Scientist: The surface this binder covers takes in part of a β-sheet, its exposed edge and a neighbouring helix rich in lysine and arginine. The target is the ribosomal subunit interface protein from Microvirga, or possibly one domain of it.

Target sequence: MTLTRKPPIAVQSSTVELGTALPEYARTRVQQVAGKYFGDLSGAAVYFSREGASYRCTVNMQMGSLRIVTGEAVGPDCHRAFDGALGKAAKQLRRLKRALRDDKPFKLDKDALLREGLRGT

The starting design is a 68-residue minibinder: SVEELERKAEERIKEKLEEHFGVEVISVKAVLIDEESDGYDYEWEAKVIKNGKLITQKGLRFVDYNDQ

In silico complex, binder last:
């Protein structure tokens, strides 16, 4: 019944060699951050690319069936870009956690979701 | 304007969903929810085709000023 106890965390790059240490670090940190806020990570994708003399990292986290949270950052190396991207994602997880605990989330409006469905056009 | 930012964010979110998740995105609605020193935060909802099924996906995303 708990056959998927380790959610898939993909670490990918274009034109950038990551080695083995950074992908392992990234997987560990993503799991730690997800566990801190929800514990229901169903999957994640970490993407690295070169951007001029800098590096960009995008961290996408699927939190159960509820939401995908995404952080992104640029840094002087992949490790720093990842830490920045993860920080942005963690901030979004904290927002989501607050919204789900409160009946009146800061920027989330249940009626907005209904209006979207009713407007249709 | 906020509307212009949201429309550009919707295009960015669509591109990234298709690129990173390999899904077909039918539509995206994004709402600006906060500003940071280096970009904007959005809540979004998308209708996507995943494994041949139309589903609604929701999310939260930071978009760097350089990507707007």
């Amino acid at each position: 019944m708990t056959l998927t106890r380790k959610p898939p965390i993909a670490v990918q790059s274009s034109t950038v060699e990551l080695g083995t240490a950074l992908p392992e670090y990234a997987r560990t940190r993503v799991q730690q951050v997800a566990g801190k806020y929800f514990g229901d990570l169903s999957g994640a994708a970490v993407y690295f690319s070169r951007e001029g003399a800098s590096y960009r990292c995008t961290v996408n986290m699927q939190m159960g069936s509820l939401r995908i949270v995404t952080g992104e950052a640029v840094g002087p190396d992949c490790h720093r870009a990842f830490d920045g991207a993860l920080g942005k994602a963690a901030k979004q997880l904290r927002r989501l956690k607050r919204a789900l605990r409160d009946d009146k989330p800061f920027k989330l409006d249940k009626d907005a979701l209904l209006r979207e469905g009713l407007r249709g056009t | 304007s906020v509307e212009e930012l949201e429309r550009k964010a919707e295009e960015r979110i669509k591109e990234k969903l298709e690129e990173h998740f390999g899904v077909e995105v039918i539509s995206v609605k994004a709402v600006l929810i906060d500003e940071e020193s280096d970009g904007y935060d959005y809540e979004w909802e998308a209708k996507v085709i995943k494994n041949g099924k139309l589903i609604t996906q929701k999310g939260l995303r930071f978009v760097d000023y350089n990507d707007q």

Colleague: Every structure and binding effect here is a computational prediction, with no experimental measurement behind it. Each mutant is compared with the parent, the best design so far.

Scientist: The binder's Gly59, in strand 3, just grazes target Arg67 and Ile68. Is G59A bad news for binding?

Colleague: Yes, predicted binding suffers badly, and no reliable bound pose emerges. Strand 3 runs along the target's sheet edge, where there may be no room for even a methyl group.

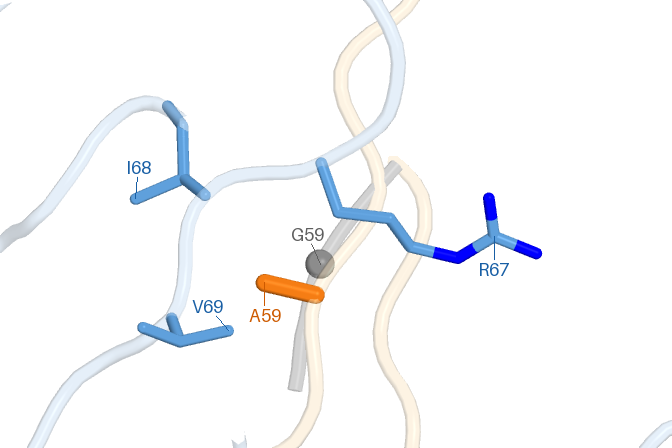
G59A laid onto the parent's pose near target Arg67, Ile68 and Val69, with old side chains gray, new ones orange and target residues blue. These views use one predicted model apiece and draw its polar contacts as dashes; the text follows the consensus of the predictions, so the two can differ.

Scientist: The binder's Glu43, in strand 2, forms a salt bridge with target Arg67. Would E43W be a step backward?

Colleague: Yes, a long one in the prediction. The binder has no convincing placement, perhaps because tryptophan's rigid double ring is too bulky here.

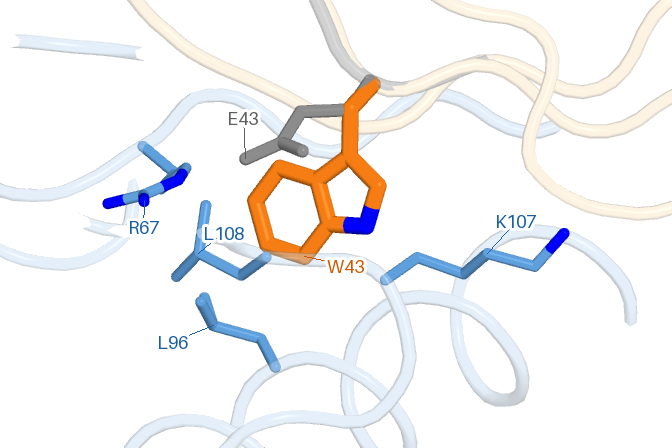
E43W laid onto the parent's pose near target Arg67, Leu96, Lys107 and Leu108.

Scientist: Nearby, binder Glu45 has no steady target contact. If E45P were built, would it beat the parent?

Colleague: Probably not; it is predicted to fall far short, with no dependable pose. Proline lacks a backbone NH and restricts the chain, so it likely disrupts strand 2.

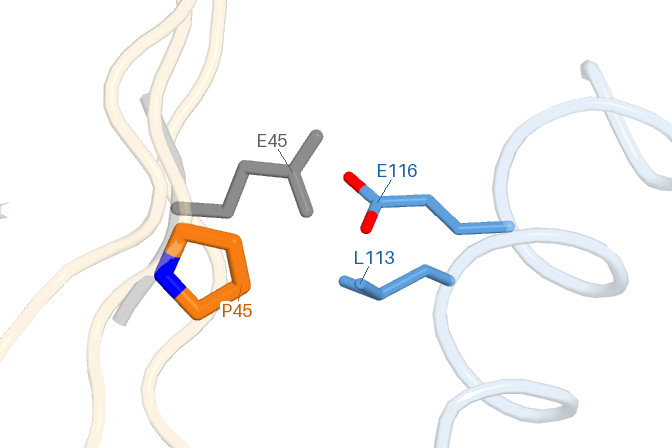
E45P laid onto the parent's pose near target Leu113 and Glu116.

Scientist: Neither Lys16 in the binder's helix nor Lys29 in its first strand touches the target steadily. What does K16Q+K29M do?

Colleague: It greatly strengthens predicted binding and becomes the parent. Gln16 hydrogen-bonds to target Thr58, Met29 packs against target Leu108, and binder Glu43 now engages the target's 106–108 stretch. Shedding positive charge and adding hydrophobic contact could both help, but the credit can't be split.

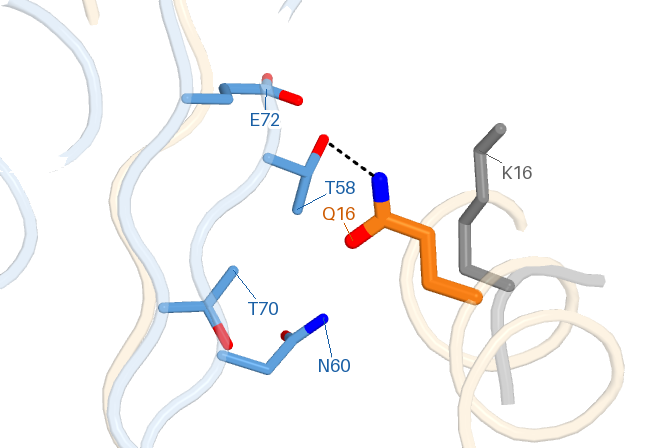
K16Q with target Thr58, Asn60, Thr70 and Glu72.

Scientist: In binder strand 3, Arg61 rests on target Thr70 and pairs with Glu72, which binder Val63 only brushes. If we swap in R61Q+V63I, does the hold change?

Colleague: Yes, the modelled hold is much weaker. Gln61 hydrogen-bonds to target Thr70 but loses the salt bridge, while Ile63 still only brushes Glu72. Binder Asp64's backbone bond to Glu72 goes too, as does Gln16's bond to Thr58. The strand may sit less well, through either edit.

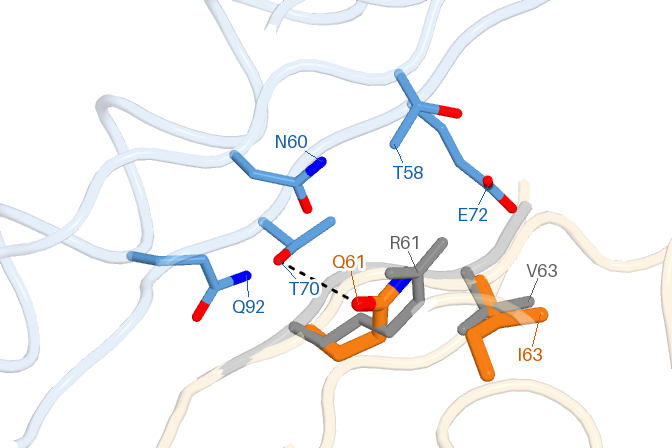
R61Q+V63I with target Thr58, Asn60, Thr70, Glu72 and Gln92.

Scientist: Binder Leu60 makes backbone hydrogen bonds with target Ile68 and Thr70, and lies against Gln92, Leu96 and Phe106. Is L60F bad news?

Colleague: No, good news: predicted binding rises, and we carry it forward. Phe60 keeps the backbone bonds and packs against target Gln92, Arg95 and Leu96. The larger ring probably fills the space between sheet edge and helix better. The gain comes even though binder Gln16 loses its bond to Thr58.

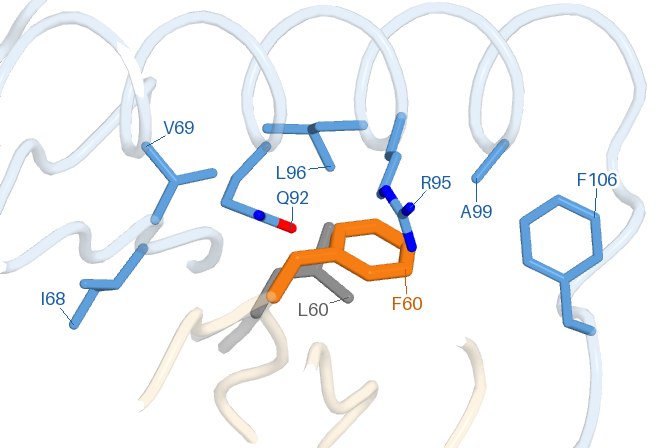
L60F with target Ile68, Val69, Gln92, Arg95, Leu96, Ala99 and Phe106.

Scientist: With that ring against the target's helix, would F60N be a step backward?

Colleague: Yes, computed binding worsens, so phenylalanine stays. Binder Asn60 retains the backbone bonds and target Gln92 but loses Arg95 and Leu96. A small polar group likely leaves this greasy space underfilled.

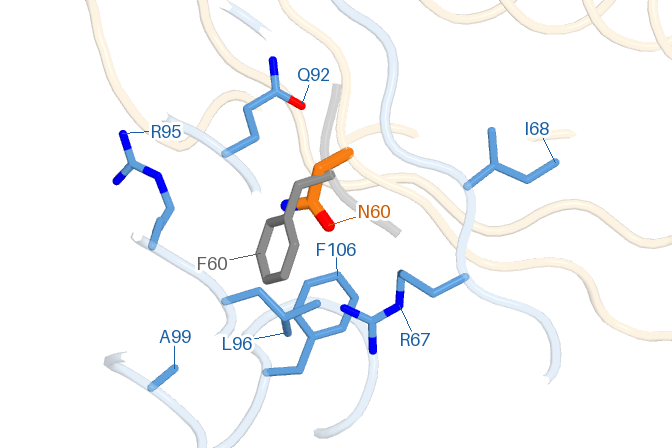
F60N with target Arg67, Ile68, Gln92, Arg95, Leu96, Ala99 and Phe106.

Scientist: Binder Ile33, in strand 1, leans on target Arg95 and Lys107, while Arg61 still meets Thr70 and Glu72. Would I33L+R61W beat the parent?

Colleague: Probably not; it is expected to fall far short, and no trustworthy pose appears. Tryptophan may crowd the sheet face, or leucine may suit the strand less than β-branched isoleucine. We can't tell which.

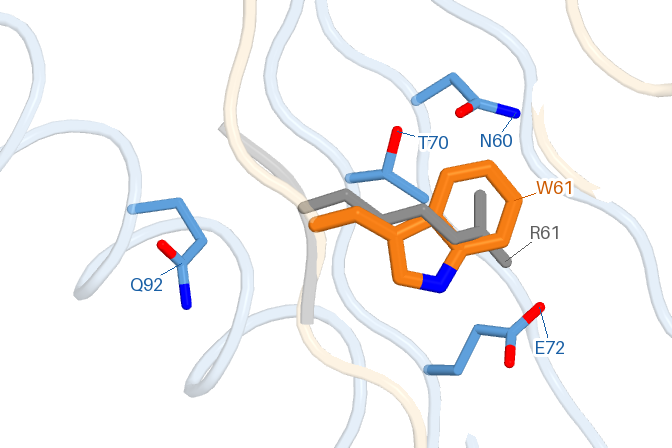
R61W with target Asn60, Thr70, Glu72 and Gln92.

Scientist: Binder Glu36, in strand 1, forms salt bridges with Lys88 and Lys91 on the target's helix. What does E36F do?

Colleague: It sharply weakens predicted binding. The ring lies against both lysines but cannot balance their charge, which seems to matter more here than packing.

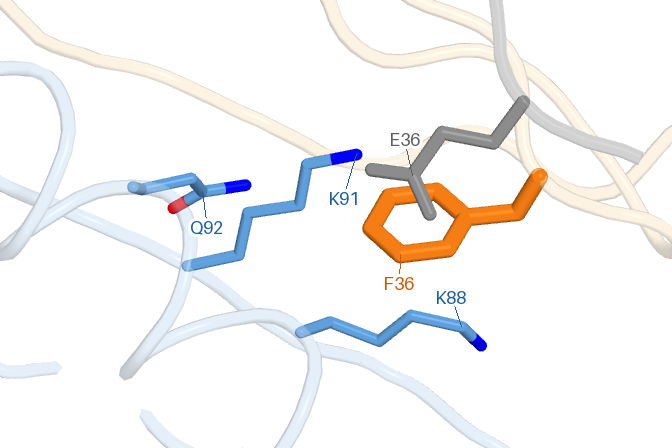
E36F with target Lys88, Lys91 and Gln92.

Scientist: Binder Asp64, in strand 3, pairs with target Arg56 and makes a backbone bond to Glu72, despite their like charges. Arg61 still contacts Thr70 and Glu72. Does R61V+D64H change the hold?

Colleague: Not really; the prediction is about the same, and the parent stays. Both salt bridges go, but Val61 still touches target Thr70, and His64 keeps the backbone bond while packing against Glu72, Ala73 and Val74. New packing and less repulsion may offset the losses. So Arg61's salt bridge looks dispensable, at least in this combination.

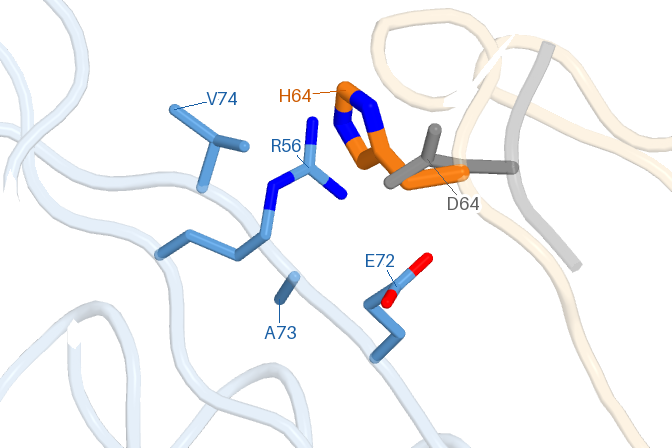
D64H with target Arg56, Glu72, Ala73 and Val74.

Scientist: In this parent, Arg12 on the binder's helix has no lasting target contact. Is R12K bad news?

Colleague: No, predicted binding improves, making this the new parent. Lys12 has no lasting contact either. Elsewhere, binder Asp67 gains a salt bridge with target Arg56 and Ile33 loses touch with Lys107, but the contacts don't clearly explain the gain.

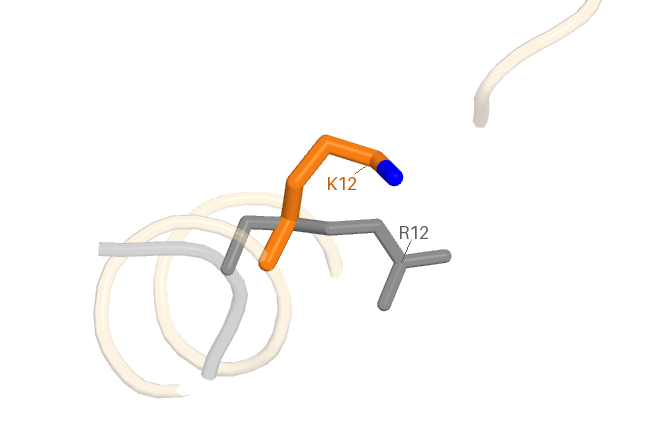
R12K, with no target residue close enough to be drawn.

Scientist: In strand 3, binder Lys58 bonds to the backbone of target Leu66 and Ile68 and lies against Arg67 and Phe106. Binder Phe62 bonds to Thr70's backbone and packs against Glu72 and Lys88. Would K58R+F62M be a step backward?

Colleague: Yes, modelled binding worsens greatly. Arg58 keeps its backbone bonds but loses its packing. Met62 adds a backbone bond to target Glu72 and lies against Lys88, Lys91 and Gln92, while binder Glu36 loses its salt bridge to Lys88. Either edit might disturb the fit.

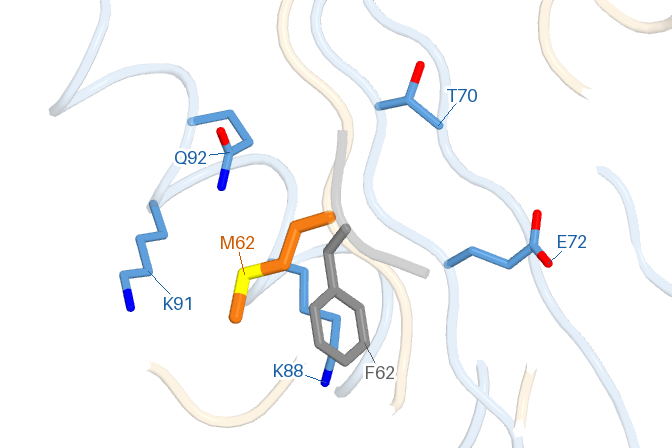
F62M with target Thr70, Glu72, Lys88, Lys91 and Gln92.

Scientist: Binder Asp41, in strand 2, hydrogen-bonds to target Gln92 and pairs with Arg95. If built, would D41R outdo the parent?

Colleague: Very unlikely; it falls far short in the prediction and finds no credible pose. Reversing the charge beside that positive helix presumably turns attraction into repulsion.

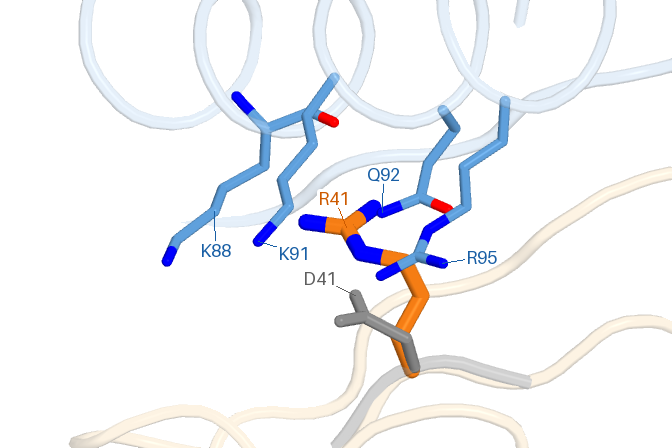
D41R laid onto the parent's pose near target Lys88, Lys91, Gln92 and Arg95.

Scientist: Binder Glu43 now lies against target Phe106, Lys107 and Leu108, and hydrogen-bonds to Lys107's backbone. What does E43L do?

Colleague: Nothing notable; predicted binding holds steady, and we keep glutamate. Leu43 loses the hydrogen bond but still packs against target Phe106 and Leu108. Given the earlier tryptophan result, size may matter more here than charge.

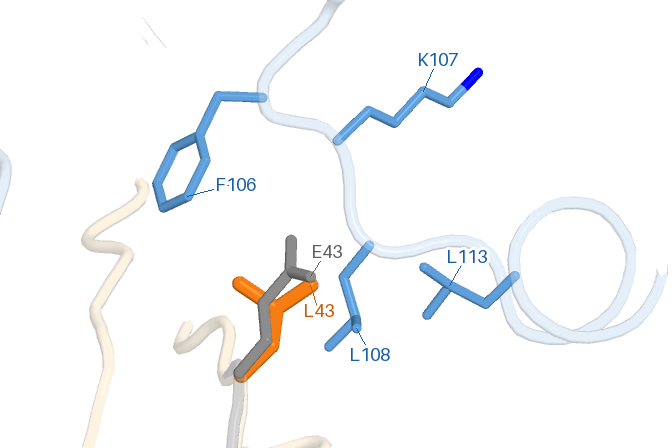
E43L with target Phe106, Lys107, Leu108 and Leu113.

Scientist: Binder Glu45 now just reaches target Leu108. If we swap in E45Q, is the hold any different?

Colleague: Not really; the computed hold is much as before, so the parent stands. Gln45 settles against Leu108, and binder Lys58 gains a salt bridge with target Asp109, without net benefit. Unlike proline, glutamine presumably leaves the strand intact.

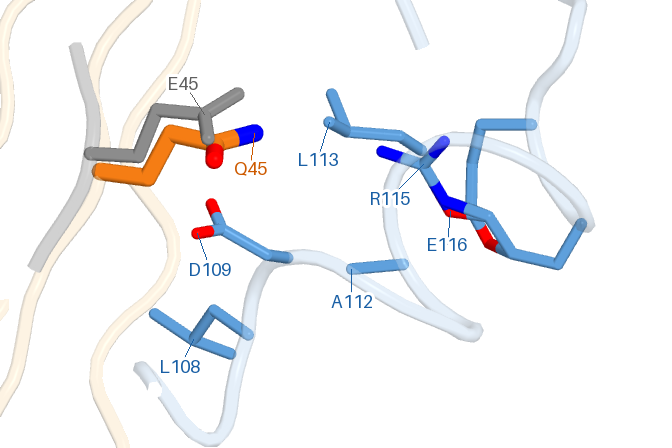
E45Q with target Leu108, Asp109, Ala112, Leu113, Arg115 and Glu116.

Scientist: Back to binder Glu36 and its salt bridges with target Lys88 and Lys91. Is E36H bad news?

Colleague: Yes, predicted binding suffers. His36 hydrogen-bonds to Lys91, but both of the position's salt bridges are gone. As with phenylalanine, the missing negative charge is the likely cause.

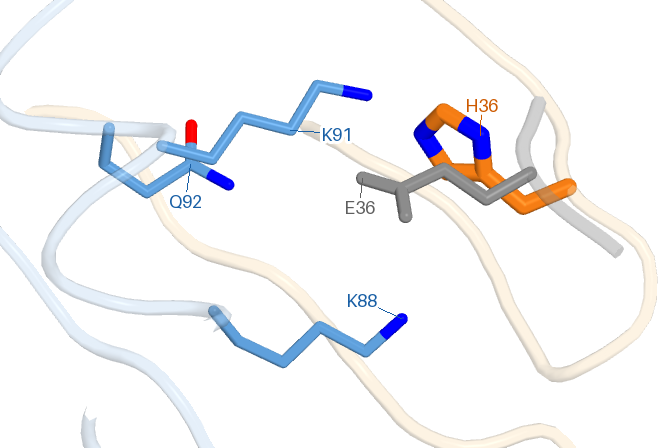
E36H with target Lys88, Lys91 and Gln92.

Scientist: Asp67, in a binder loop, sits against target Arg56 and Glu72, attracted to one and repelled by the other. Would D67W be a step backward?

Colleague: Yes, expected binding drops. Trp67 touches both residues but gives up the Arg56 salt bridge, apparently worth more than the relief from repulsion.

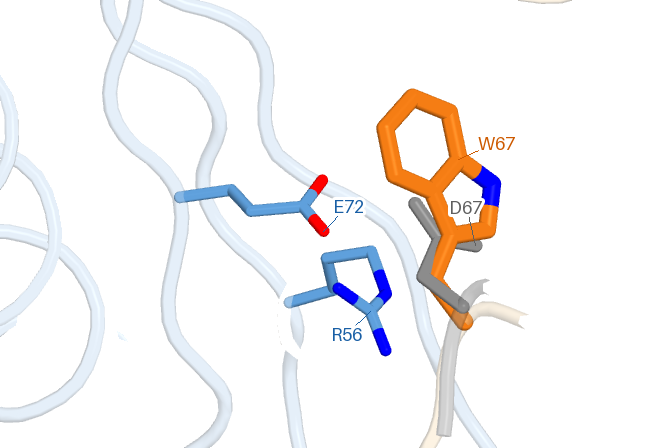
D67W with target Arg56 and Glu72.

Scientist: Binder Gln16 now only skims target Thr58, Asn60 and Thr70, while Asp64 still bonds with Arg56 and Glu72. Would Q16L+D64Y beat the parent?

Colleague: Probably not; it is predicted to fall far behind, with no reliable pose. Leucine may suit that polar patch poorly, or tyrosine may be too large where histidine was accommodated. Neither is isolated.

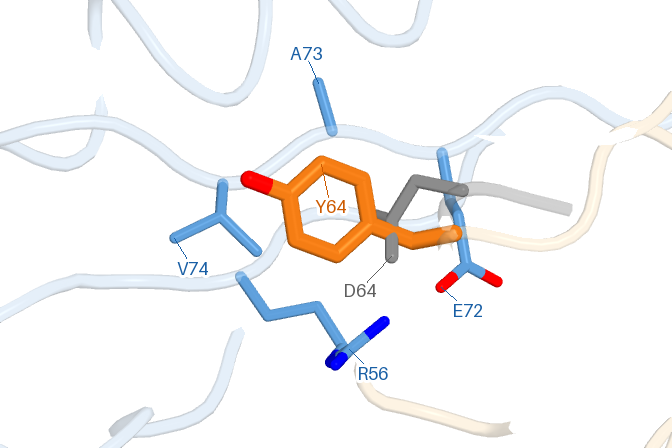
D64Y with target Arg56, Glu72, Ala73 and Val74.

Scientist: Binder Leu32, in strand 1, makes no steady target contact, and Phe62 still meets target Thr70, Glu72 and Lys88. What does L32A+F62L do?

Colleague: It weakens predicted binding, so the parent remains. Ala32 grazes target Lys107, and Leu62 only brushes Thr70 and Gln92, losing its backbone bond. Binder Glu36 again loses its bridge to Lys88. The ring may help organize this corner, though both replacements for it came with another edit.

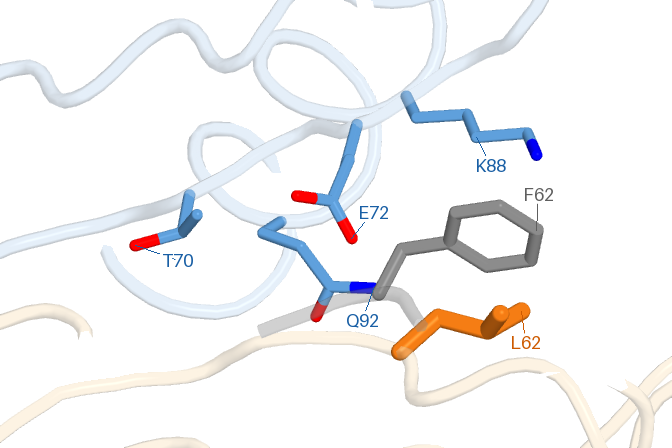
F62L with target Thr70, Glu72, Lys88 and Gln92.

Scientist: Which design comes out best overall?

Colleague: The one carrying R12K+K16Q+K29M+L60F. It is predicted to bind far better than the start, with a confidently modelled interface.

Its sequence is: SVEELERKAEEKIKEQLEEHFGVEVISVMAVLIDEESDGYDYEWEAKVIKNGKLITQKGFRFVDYNDQ

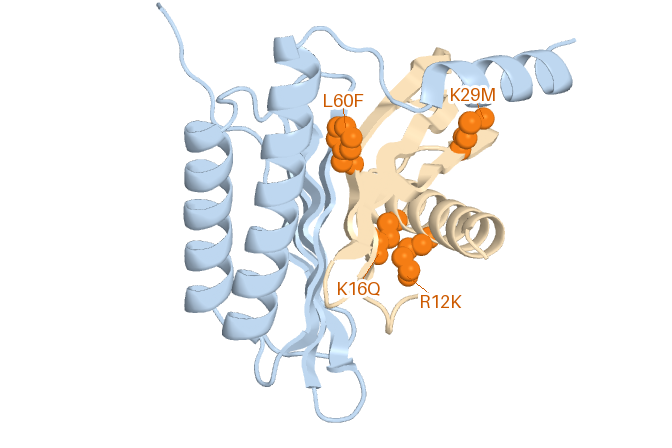
The final complex, with the target pale blue, the binder pale orange and side chains that differ from the start as orange spheres.

Scientist: So what does this target want from a binder?

Colleague: The predictions favor a strand whose backbone, at binder positions 58, 60 and 62, pairs with target Leu66, Ile68 and Thr70. They favor glycine at 59, a large hydrophobic ring at 60 against the target's helix and, less certainly, phenylalanine at 62. Binder positions 36 and 41 want acids facing target Lys88, Lys91 and Arg95, and 67 prefers aspartate beside Arg56.

Binder His20 and Phe21 cover the sheet face in the model, though neither is varied. Gln16 and Met29 are favored as a pair, with the methionine against target Leu108, and Lys12 is favored for unclear reasons. Binder position 43 accepts glutamate or leucine, and 45 glutamate or glutamine. The predictions argue against proline in strand 2, added bulk at 59, tryptophan at 43, a small polar residue at 60, and removing or reversing the negative charges at 36 and 41.